# Editing a nanobody against ribosomal protein bS16

The target was small ribosomal subunit protein bS16 from Chloroflexota.

Target sequence: MIKLRLRRTGSKKRPSYRIVVAPSTAPRDGRFLEIVGYYNPLNDPPTVSVKEARLFHWLSVGGQMTDSLKRILKYHGTIERYNLFKSGELTKEDLDVDTDKEGKVAESTETEVSEVEAPEIEMPEVELPTSG

Starting nanobody, numbered sequentially along the chain: QVQLVESGGGLVQAGASLRLSCAASGSIDDDDLERVGWYRQAPGKQRELVAAIFVIVDAENYADSVKGRFTISRDRAKNMVYLQMNSLKPEDTAVYYCNFRIYEKYKFYNSWGQGTQVTVSS

Backbone model:
Amino acid sequence: MIKLRLRRTGSKKRPSYRIVVAPSTAPRDGRFLEIVGYYNPLNDPPTVSVKEARLFHWLSVGGQMTDSLKRILKYHGTIERYNLFKSGELTKEDLDVDTDKEGKVAESTETEVSEVEAPEIEMPEVELPTSG
Amino acid sequence: QVQLVESGGGLVQAGASLRLSCAASGSIDDDDLERVGWYRQAPGKQRELVAAIFVIVDAENYADSVKGRFTISRDRAKNMVYLQMNSLKPEDTAVYYCNFRIYEKYKFYNSWGQGTQVTVSS
Repeated sequence: MIKLRLRRTGSKKRPSYRIVVAPSTAPRDGRFLEIVGYYNPLNDPPTVSVKEARLFHWLSVGGQMTDSLKRILKYHGTIERYNLFKSGELTKEDLDVDTDKEGKVAESTETEVSEVEAPEIEMPEVELPTSG
Repeated sequence: QVQLVESGGGLVQAGASLRLSCAASGSIDDDDLERVGWYRQAPGKQRELVAAIFVIVDAENYADSVKGRFTISRDRAKNMVYLQMNSLKPEDTAVYYCNFRIYEKYKFYNSWGQGTQVTVSS
């Protein structure tokens, strides 16, 4: 049985994580088969990087994600992309193409100040429920 | 969303302790909550992270200047976040802000409280 999970890799005072593939019988800090990404919660927004082709392969052969990893990949948009890959809407050529900060992170609240000036709260919320 | 209200600030002498509280109200779900934390801003300085809990991975982080003296904690049932500040120094004088980093539709939002003043006299 194969698990996909977070493995702490940063120093004791700076949490940082690898996304690893490991046998379910392996200790959390023990052996792993492959590194398929990383997660750095200290950044704002937090950074997530995944090797989509490798991650999707392990998921497709029955790899199980921990709840923590599932939530992180949901926030990153990876779960939705996996569903599109399973449905055929994404192909292998669509994977691992500039995944850092693409759309999902680029819409972060990093510079919301400018939106405060504009009354267009179109943003993720709705610019006013007139069109949306 | 989430509204945050800080309390517990005040004027104290060096070496004293204070406990800040942050009450969160509104629609708060651990599924959407990625980080809770405390920031502070002294006059003329940039806002800096003091302490955080990364909820998804249940990990804590502290600024070096407060490590060993400050403790962040959370009461999930009451939607409260606390900052226990021990051995206070004049350098800790600042406005302290509660912060929630919340996931919504593929991005993170930062929600901030109004701030509470902490003044430490020598």

All structures and outcomes below were predicted computationally, and none was tested by experiment.

## Phe108→Asn

In the starting nanobody, the first parent, Phe108 of CDR3 lay against the target's Pro46 and Tyr75. Its replacement by asparagine was predicted to be strongly deleterious. The nanobody moved, and Asn108 only grazed target Pro45. A small polar amide probably could not replace the broad nonpolar face that phenylalanine offered to those rings.

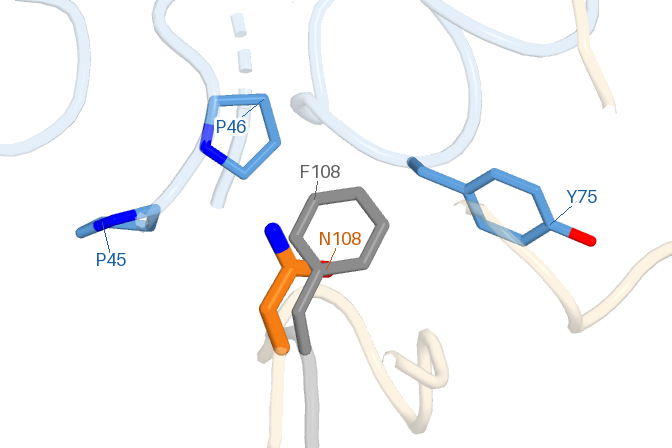
Phe108→Asn beside Pro45, Pro46 and Tyr75, with the old side chain gray, the new one orange and target residues blue. Here and below, any dashes link polar atoms that lie close in one sampled model; the text goes by what most predictions agree on, which may be fewer bonds.

## Leu33→Phe, Tyr103→Leu and Tyr106→Phe

The backbone of Leu33 in CDR1 hydrogen-bonded to target Arg71. In CDR3, Tyr103 rested on the target's Tyr75 and bonded to its Lys74 backbone, while Tyr106 met its Gly77 and bonded to Glu80. Together the edits were predicted to be neutral, and the parent stayed.

In a shifted pose, Phe33 kept the backbone bond, Leu103 met target Pro46 and Tyr75, and Phe106 lay against Gly77 and Glu80 while bonding to Tyr75 backbone to backbone. Nanobody Lys105 gained a salt bridge to Glu80, but Asp31, Glu34 and Ile56 lost contacts with Tyr75. Gains and losses may have cancelled.

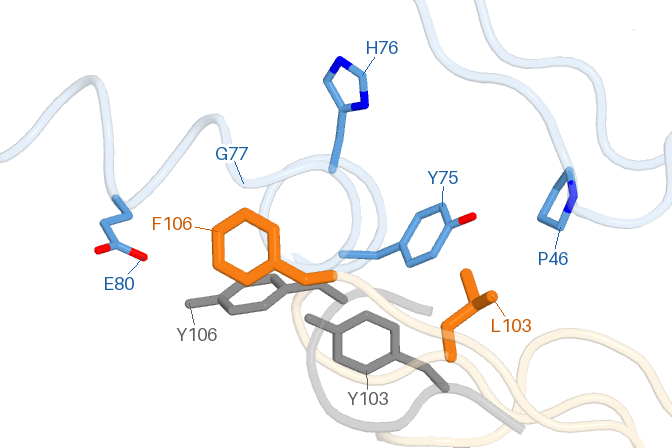
Tyr106→Phe and Tyr103→Leu near target Pro46, Tyr75 and Glu80, with the parent overlaid on the new pose.

## Ile56→Arg, Val57→Tyr and Arg101→Glu

In CDR2, Ile56 nestled against the target helix at Ser68, Arg71, Ile72 and Tyr75, and Val57 against the target's strand residues Tyr17 and Tyr39. Arg101 of CDR3 gripped a target loop, forming a salt bridge with Asp44, bonding to the backbone of Pro41 and Asn43, and leaning on Pro46.

By the model, this variant was far less likely to bind, and it could not be placed with confidence. Crowding in CDR2 and charge reversal beside target Asp44 were both plausible causes.

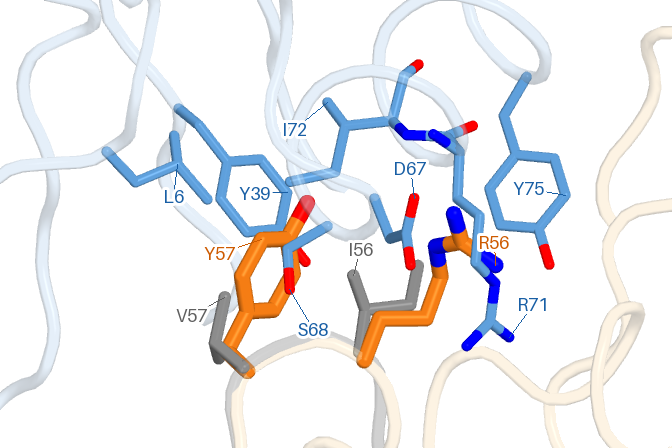
Ile56→Arg and Val57→Tyr overlaid on the parent's pose, near target Tyr39, Ser68, Arg71, Ile72 and Tyr75.

## Asp32→Asn, Glu34→Asp and Phe54→His

In CDR1, Asp32 brushed target Arg71 and Tyr75, while Glu34 hydrogen-bonded to Tyr39 and lay against Tyr75. Phe54 of CDR2 covered target Pro15, Pro41 and Leu42. The variant was a better predicted binder and became the parent.

The nanobody settled differently: Asn32 and Asp34 made only faint contacts, His54 kept Pro41 and Leu42, and Tyr103 now bonded to the backbone of target Tyr75. The edited residues touched less than before, so their contacts did not explain the gain, and none could be credited alone.

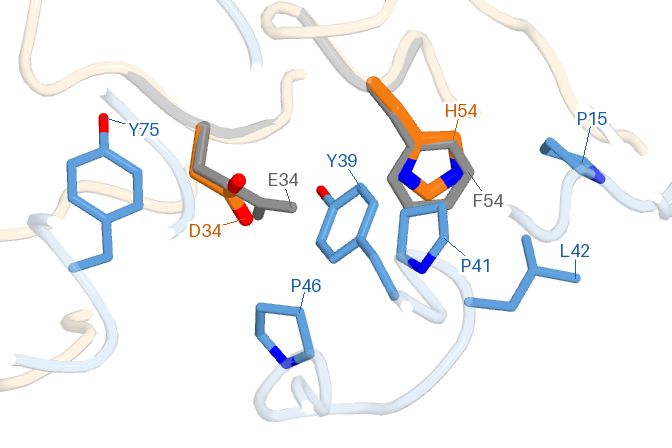
Phe54→His and Glu34→Asp near target Pro15, Tyr39, Pro41, Leu42 and Tyr75, with the earlier binder overlaid on the new pose.

## Arg101→Val, Tyr103→Pro and Asn110→Gln

Within CDR3, Arg101 held the target's Pro41–Pro46 loop, Tyr103 lay on and bonded to target Tyr75, and Asn110 skimmed target Asp44. The variant was expected to be a weaker binder and was set aside.

Val101 and Gln110 had no consistent partner, and Pro103 kept only nonpolar contact with Tyr75. In the altered pose, nanobody His54 and Tyr106 gained hydrogen bonds to the target backbone, apparently too little to offset the combined losses.

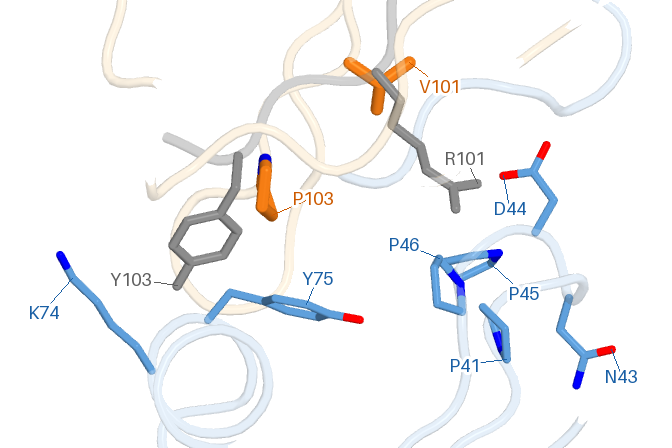
Arg101→Val and Tyr103→Pro near target Pro41, Asn43, Asp44, Pro46 and Tyr75.

## Arg35→His

Arg35 of CDR1 made only glancing contact with target Asp44. Histidine here gave a much poorer predicted binder. His35 found no stable partner, the complex rearranged, and nanobody Arg101 lost its bonds to the backbone of target Pro41 and Asn43. Arg35 may have supported that grip indirectly, through its length or its positive charge near Asp44.

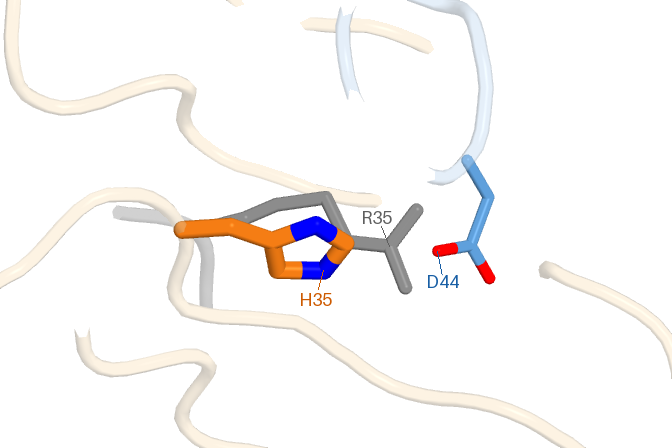
Arg35→His beside target Asp44.

## Asn32→Ser, Arg35→Pro and Arg101→Asp

Asn32 and Arg35 lay at the fringes of target Tyr75 and Asp44, respectively, and Arg101 formed the salt bridge to Asp44. The combination was predicted to be severely deleterious, and no reliable complex emerged. Removing both arginines and placing an acid near Asp44 probably spoiled the charge match, though proline could also have distorted the nanobody's backbone.

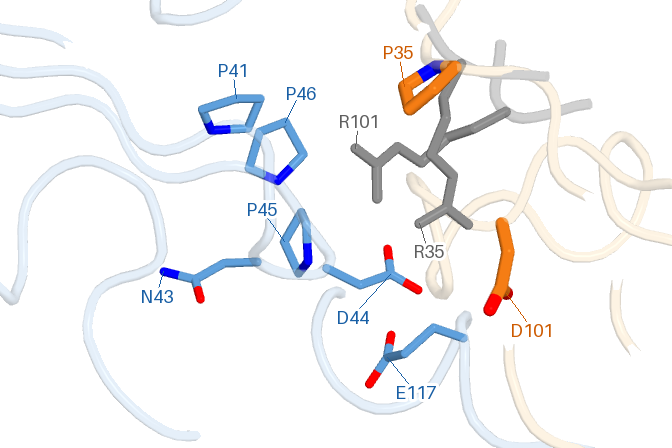
Arg101→Asp and Arg35→Pro overlaid on the parent's pose, near target Pro41, Asn43, Asp44 and Pro46.

## Tyr103→Phe

Tyr103 rested against target Tyr75 and hydrogen-bonded to its backbone. Removing the hydroxyl left predicted binding about the same, and the parent was retained. Phe103 lost the bond but still lay on Tyr75 in an adjusted pose, suggesting that nonpolar contact was sufficient here.

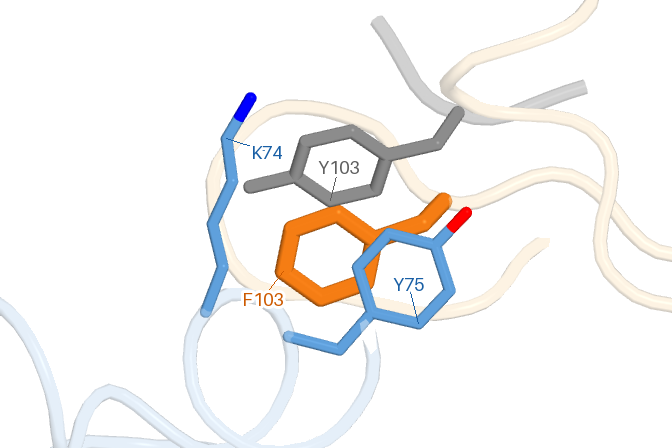
Tyr103→Phe beside target Lys74 and Tyr75.

## Asn110→Asp

Asn110 of CDR3 lightly touched target Asp44. With aspartate in its place, the nanobody was less likely to bind, by the model. Asp110 made no lasting contact and the binder repositioned. Its Arg35 gained a salt bridge to Asp44 and its His54 a bond to the Pro41 backbone, but Arg101 lost its hold on target Pro41, Asn43 and Pro46. The added negative charge may have repelled Asp44 or diverted Arg101.

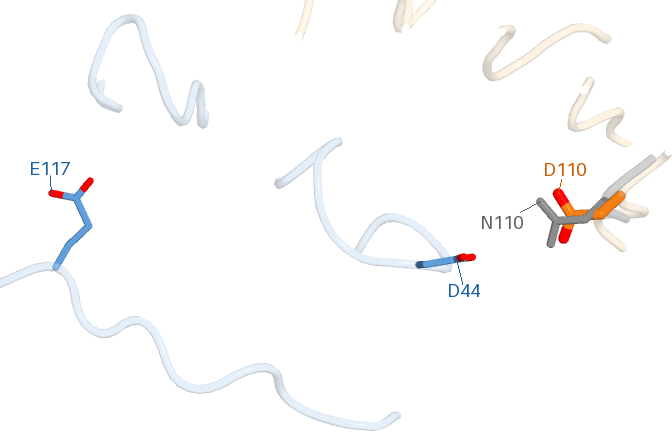
Asn110→Asp with target Asp44 and Glu117.

## Asp31→Val, Glu60→Asp and Tyr103→Phe

Asp31 of CDR1 bonded through its backbone to target Tyr75, Glu60 of CDR2 grazed target Lys13 and Pro15, and Tyr103 lay on and bonded to Tyr75. The model rated this set neutral, so it was not carried forward. Val31 bonded through its backbone to target Arg71 and Tyr75, Asp60 stayed peripheral, and Phe103 kept its ring contact. Main-chain bonding probably left position 31 fairly indifferent to this change of side chain.

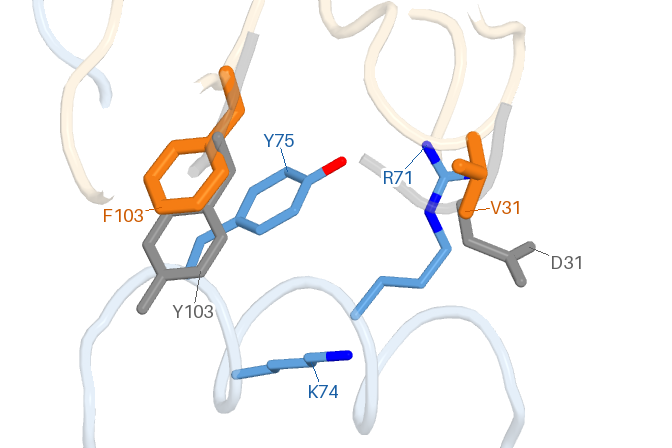
Asp31→Val and Tyr103→Phe near target Arg71, Lys74 and Tyr75.

## Arg101→Asp

Arg101, paired with target Asp44 and bonded to the neighboring backbone, was here edited alone. The result was expected to be a far weaker binder, with no dependable placement on the target. Aspartate is short, cannot donate hydrogen bonds as a guanidinium group does, and would likely repel Asp44.

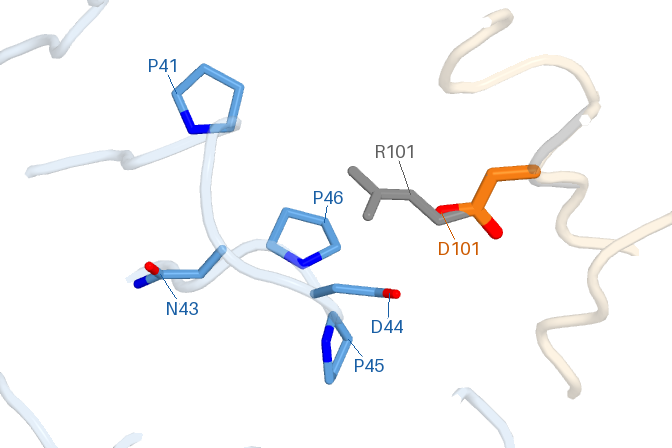
Arg101→Asp overlaid on the parent's pose, beside target Pro41, Asn43, Asp44, Pro45 and Pro46.

## Asp31→Glu, Asp34→Pro and Arg101→Lys

Asp31 made a backbone bond to target Tyr75, Asp34 brushed target Tyr39, Pro46 and Tyr75, and Arg101 held the loop around target Asp44. Predicted binding fell sharply, and the model found no convincing arrangement. Lysine kept the charge but lacked arginine's spread of hydrogen-bond donors. Proline could equally have bent CDR1, so the cause remained open.

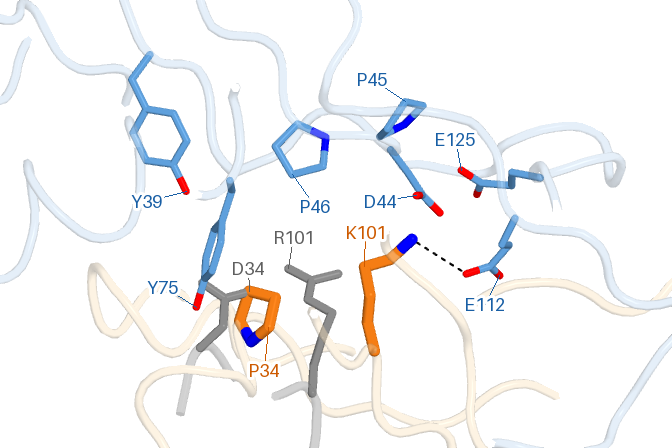
Arg101→Lys and Asp34→Pro with target Tyr39, Asp44, Pro46 and Tyr75.

## Asn32→Glu

Asn32 sat at the edge of the interface, just reaching target Tyr75. Glutamate was predicted to be neutral, leaving the parent in place. Glu32 skimmed target Arg71 and Tyr75 without forming a salt bridge, and probably remained too exposed to matter.

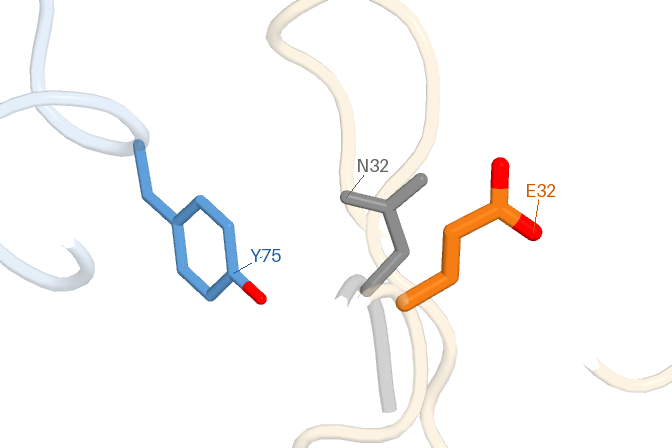
Asn32→Glu beside target Tyr75.

## Asp31→Pro, Asn32→Tyr and Val57→Leu

Asp31 bonded through its backbone to target Tyr75, which Asn32 grazed, while Val57 fitted against target Tyr17 and Tyr39. This was a much poorer predicted binder, with no trustworthy pose. Proline, which restricts the backbone and lacks an amide hydrogen, might have disrupted CDR1, or either larger side chain might have crowded the interface.

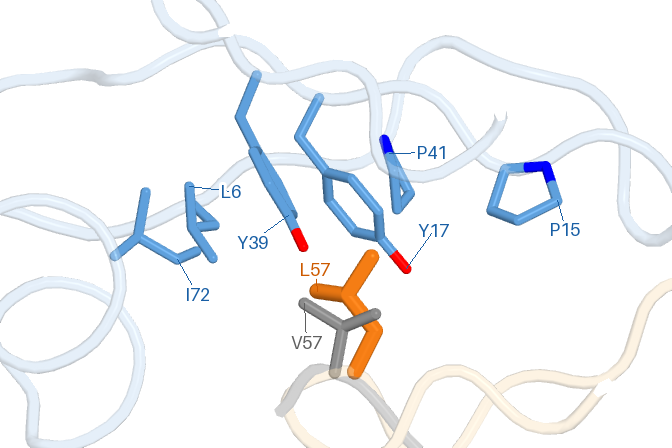
Val57→Leu overlaid on the parent's pose, among target Leu6, Tyr17, Tyr39, Pro41 and Ile72.

## Asp31→Ser

Asp31 reached target Tyr75 through its main chain. Serine made no appreciable difference to predicted binding and was not adopted. The pose moved, and the Ser31 backbone bonded to target Arg71 and Tyr75. As with valine, the acidic side chain appeared dispensable.

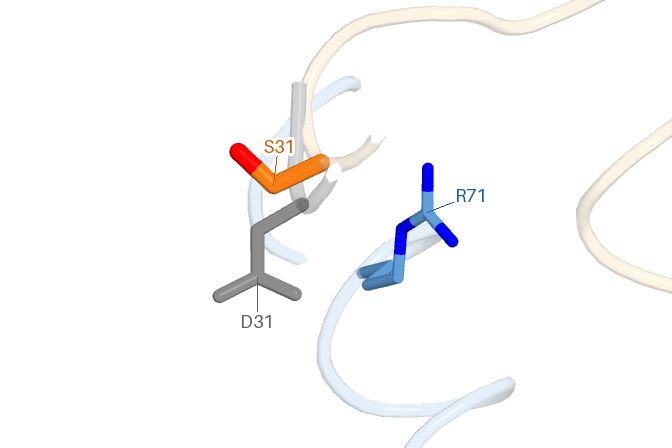
Asp31→Ser beside target Arg71.

## Val57→Ile

Val57 lay against Tyr17 and Tyr39 on the target's strands. Adding one carbon was predicted to be deleterious. Ile57 kept both partners and also reached target Pro41, so lost contacts did not explain the result. The site may have had little spare room, consistent with the poor predictions for the combinations containing leucine or tyrosine here.

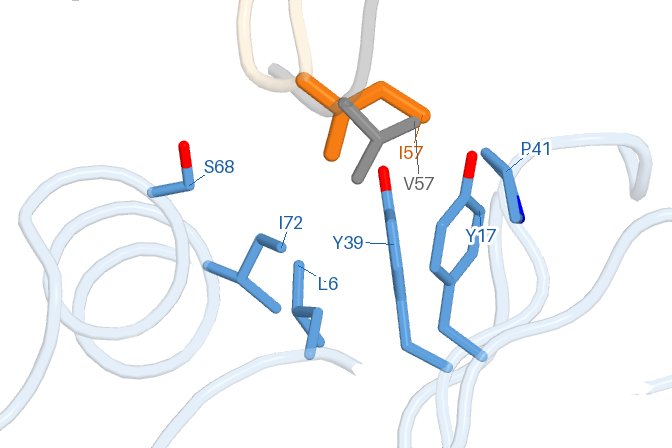
Val57→Ile among target Leu6, Tyr17, Tyr39, Pro41, Ser68 and Ile72.

## Tyr106→Lys

In this parent, Tyr106 of CDR3 no longer had a consistent target partner. The lysine variant was expected to be a stronger binder and became the new parent. Lys106 formed a salt bridge with Glu80 on a target helix. Its long, flexible, positive side chain probably turned an idle position into a useful one.

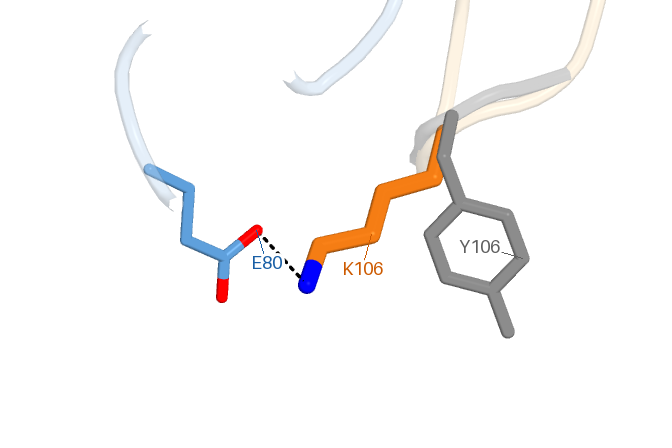
Tyr106→Lys beside target Glu80.

## Ile56→Val, Lys107→Arg and Asn110→Asp

Ile56 lay along target Ser68, Arg71, Ile72 and Tyr75, with a backbone bond to Ser68. Lys107 of CDR3 had no regular partner, and Asn110 now hydrogen-bonded to target Asp44. By the model, the variant was less likely to bind, and the parent stood.

Val56 kept the same partners, Arg107 stayed unengaged, and Asp110 lost the bond to Asp44. Some contacts appeared elsewhere, but nanobody Ala59 and Lys67 left target Pro15 and Lys13, and Arg101 lost its bond to the Pro41 backbone. Asp110 was a plausible contributor, given its earlier predicted effect alone.

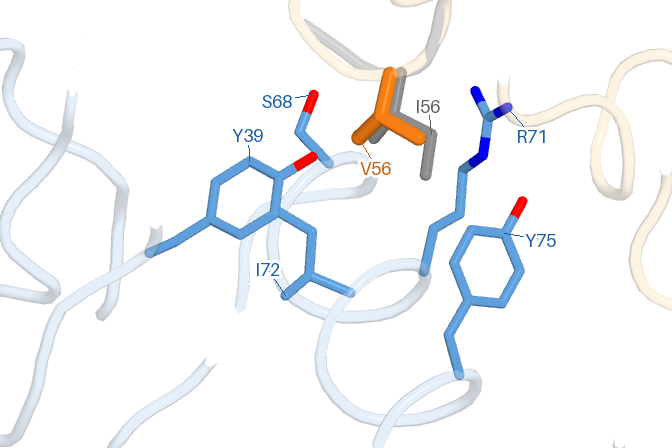
Ile56→Val beside target Tyr39, Ser68, Arg71, Ile72 and Tyr75.

## The resulting design

The best design carried Asp32→Asn, Glu34→Asp, Phe54→His and Tyr106→Lys. It was a better predicted binder than the starting nanobody, with moderate confidence in its modelled interface.

Final sequence: QVQLVESGGGLVQAGASLRLSCAASGSIDDDNLDRVGWYRQAPGKQRELVAAIHVIVDAENYADSVKGRFTISRDRAKNMVYLQMNSLKPEDTAVYYCNFRIYEKKKFYNSWGQGTQVTVSS

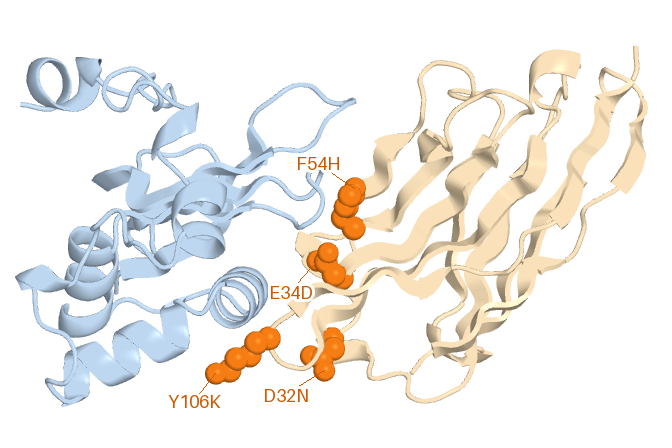
The final complex, with the target pale blue, the nanobody pale orange and side chains that differ from the start as orange spheres.

## What the predictions favored for bS16

At the target's Pro41–Pro46 loop, the predictions favored arginine at nanobody position 101, pairing with Asp44 and bonding to the backbone. They also favored keeping Arg35 and an uncharged Asn110 nearby, and placing lysine at 106 to meet target Glu80.

The nonpolar surfaces called for matching shapes: the ring of Phe108 against target Pro46 and Tyr75, tyrosine or phenylalanine at 103 on Tyr75, and compact Val57 against Tyr17 and Tyr39. Ile56 on the target helix and His54 on Pro41 and Leu42 completed this surface, although neither was edited alone. Nanobody positions 31 and 32 tolerated several side chains.

The predictions argued against acids at 101 or 110, histidine at 35, a small polar residue at 108 and extra bulk at 57. Every proline-containing variant also fared poorly in the model, though always alongside other edits.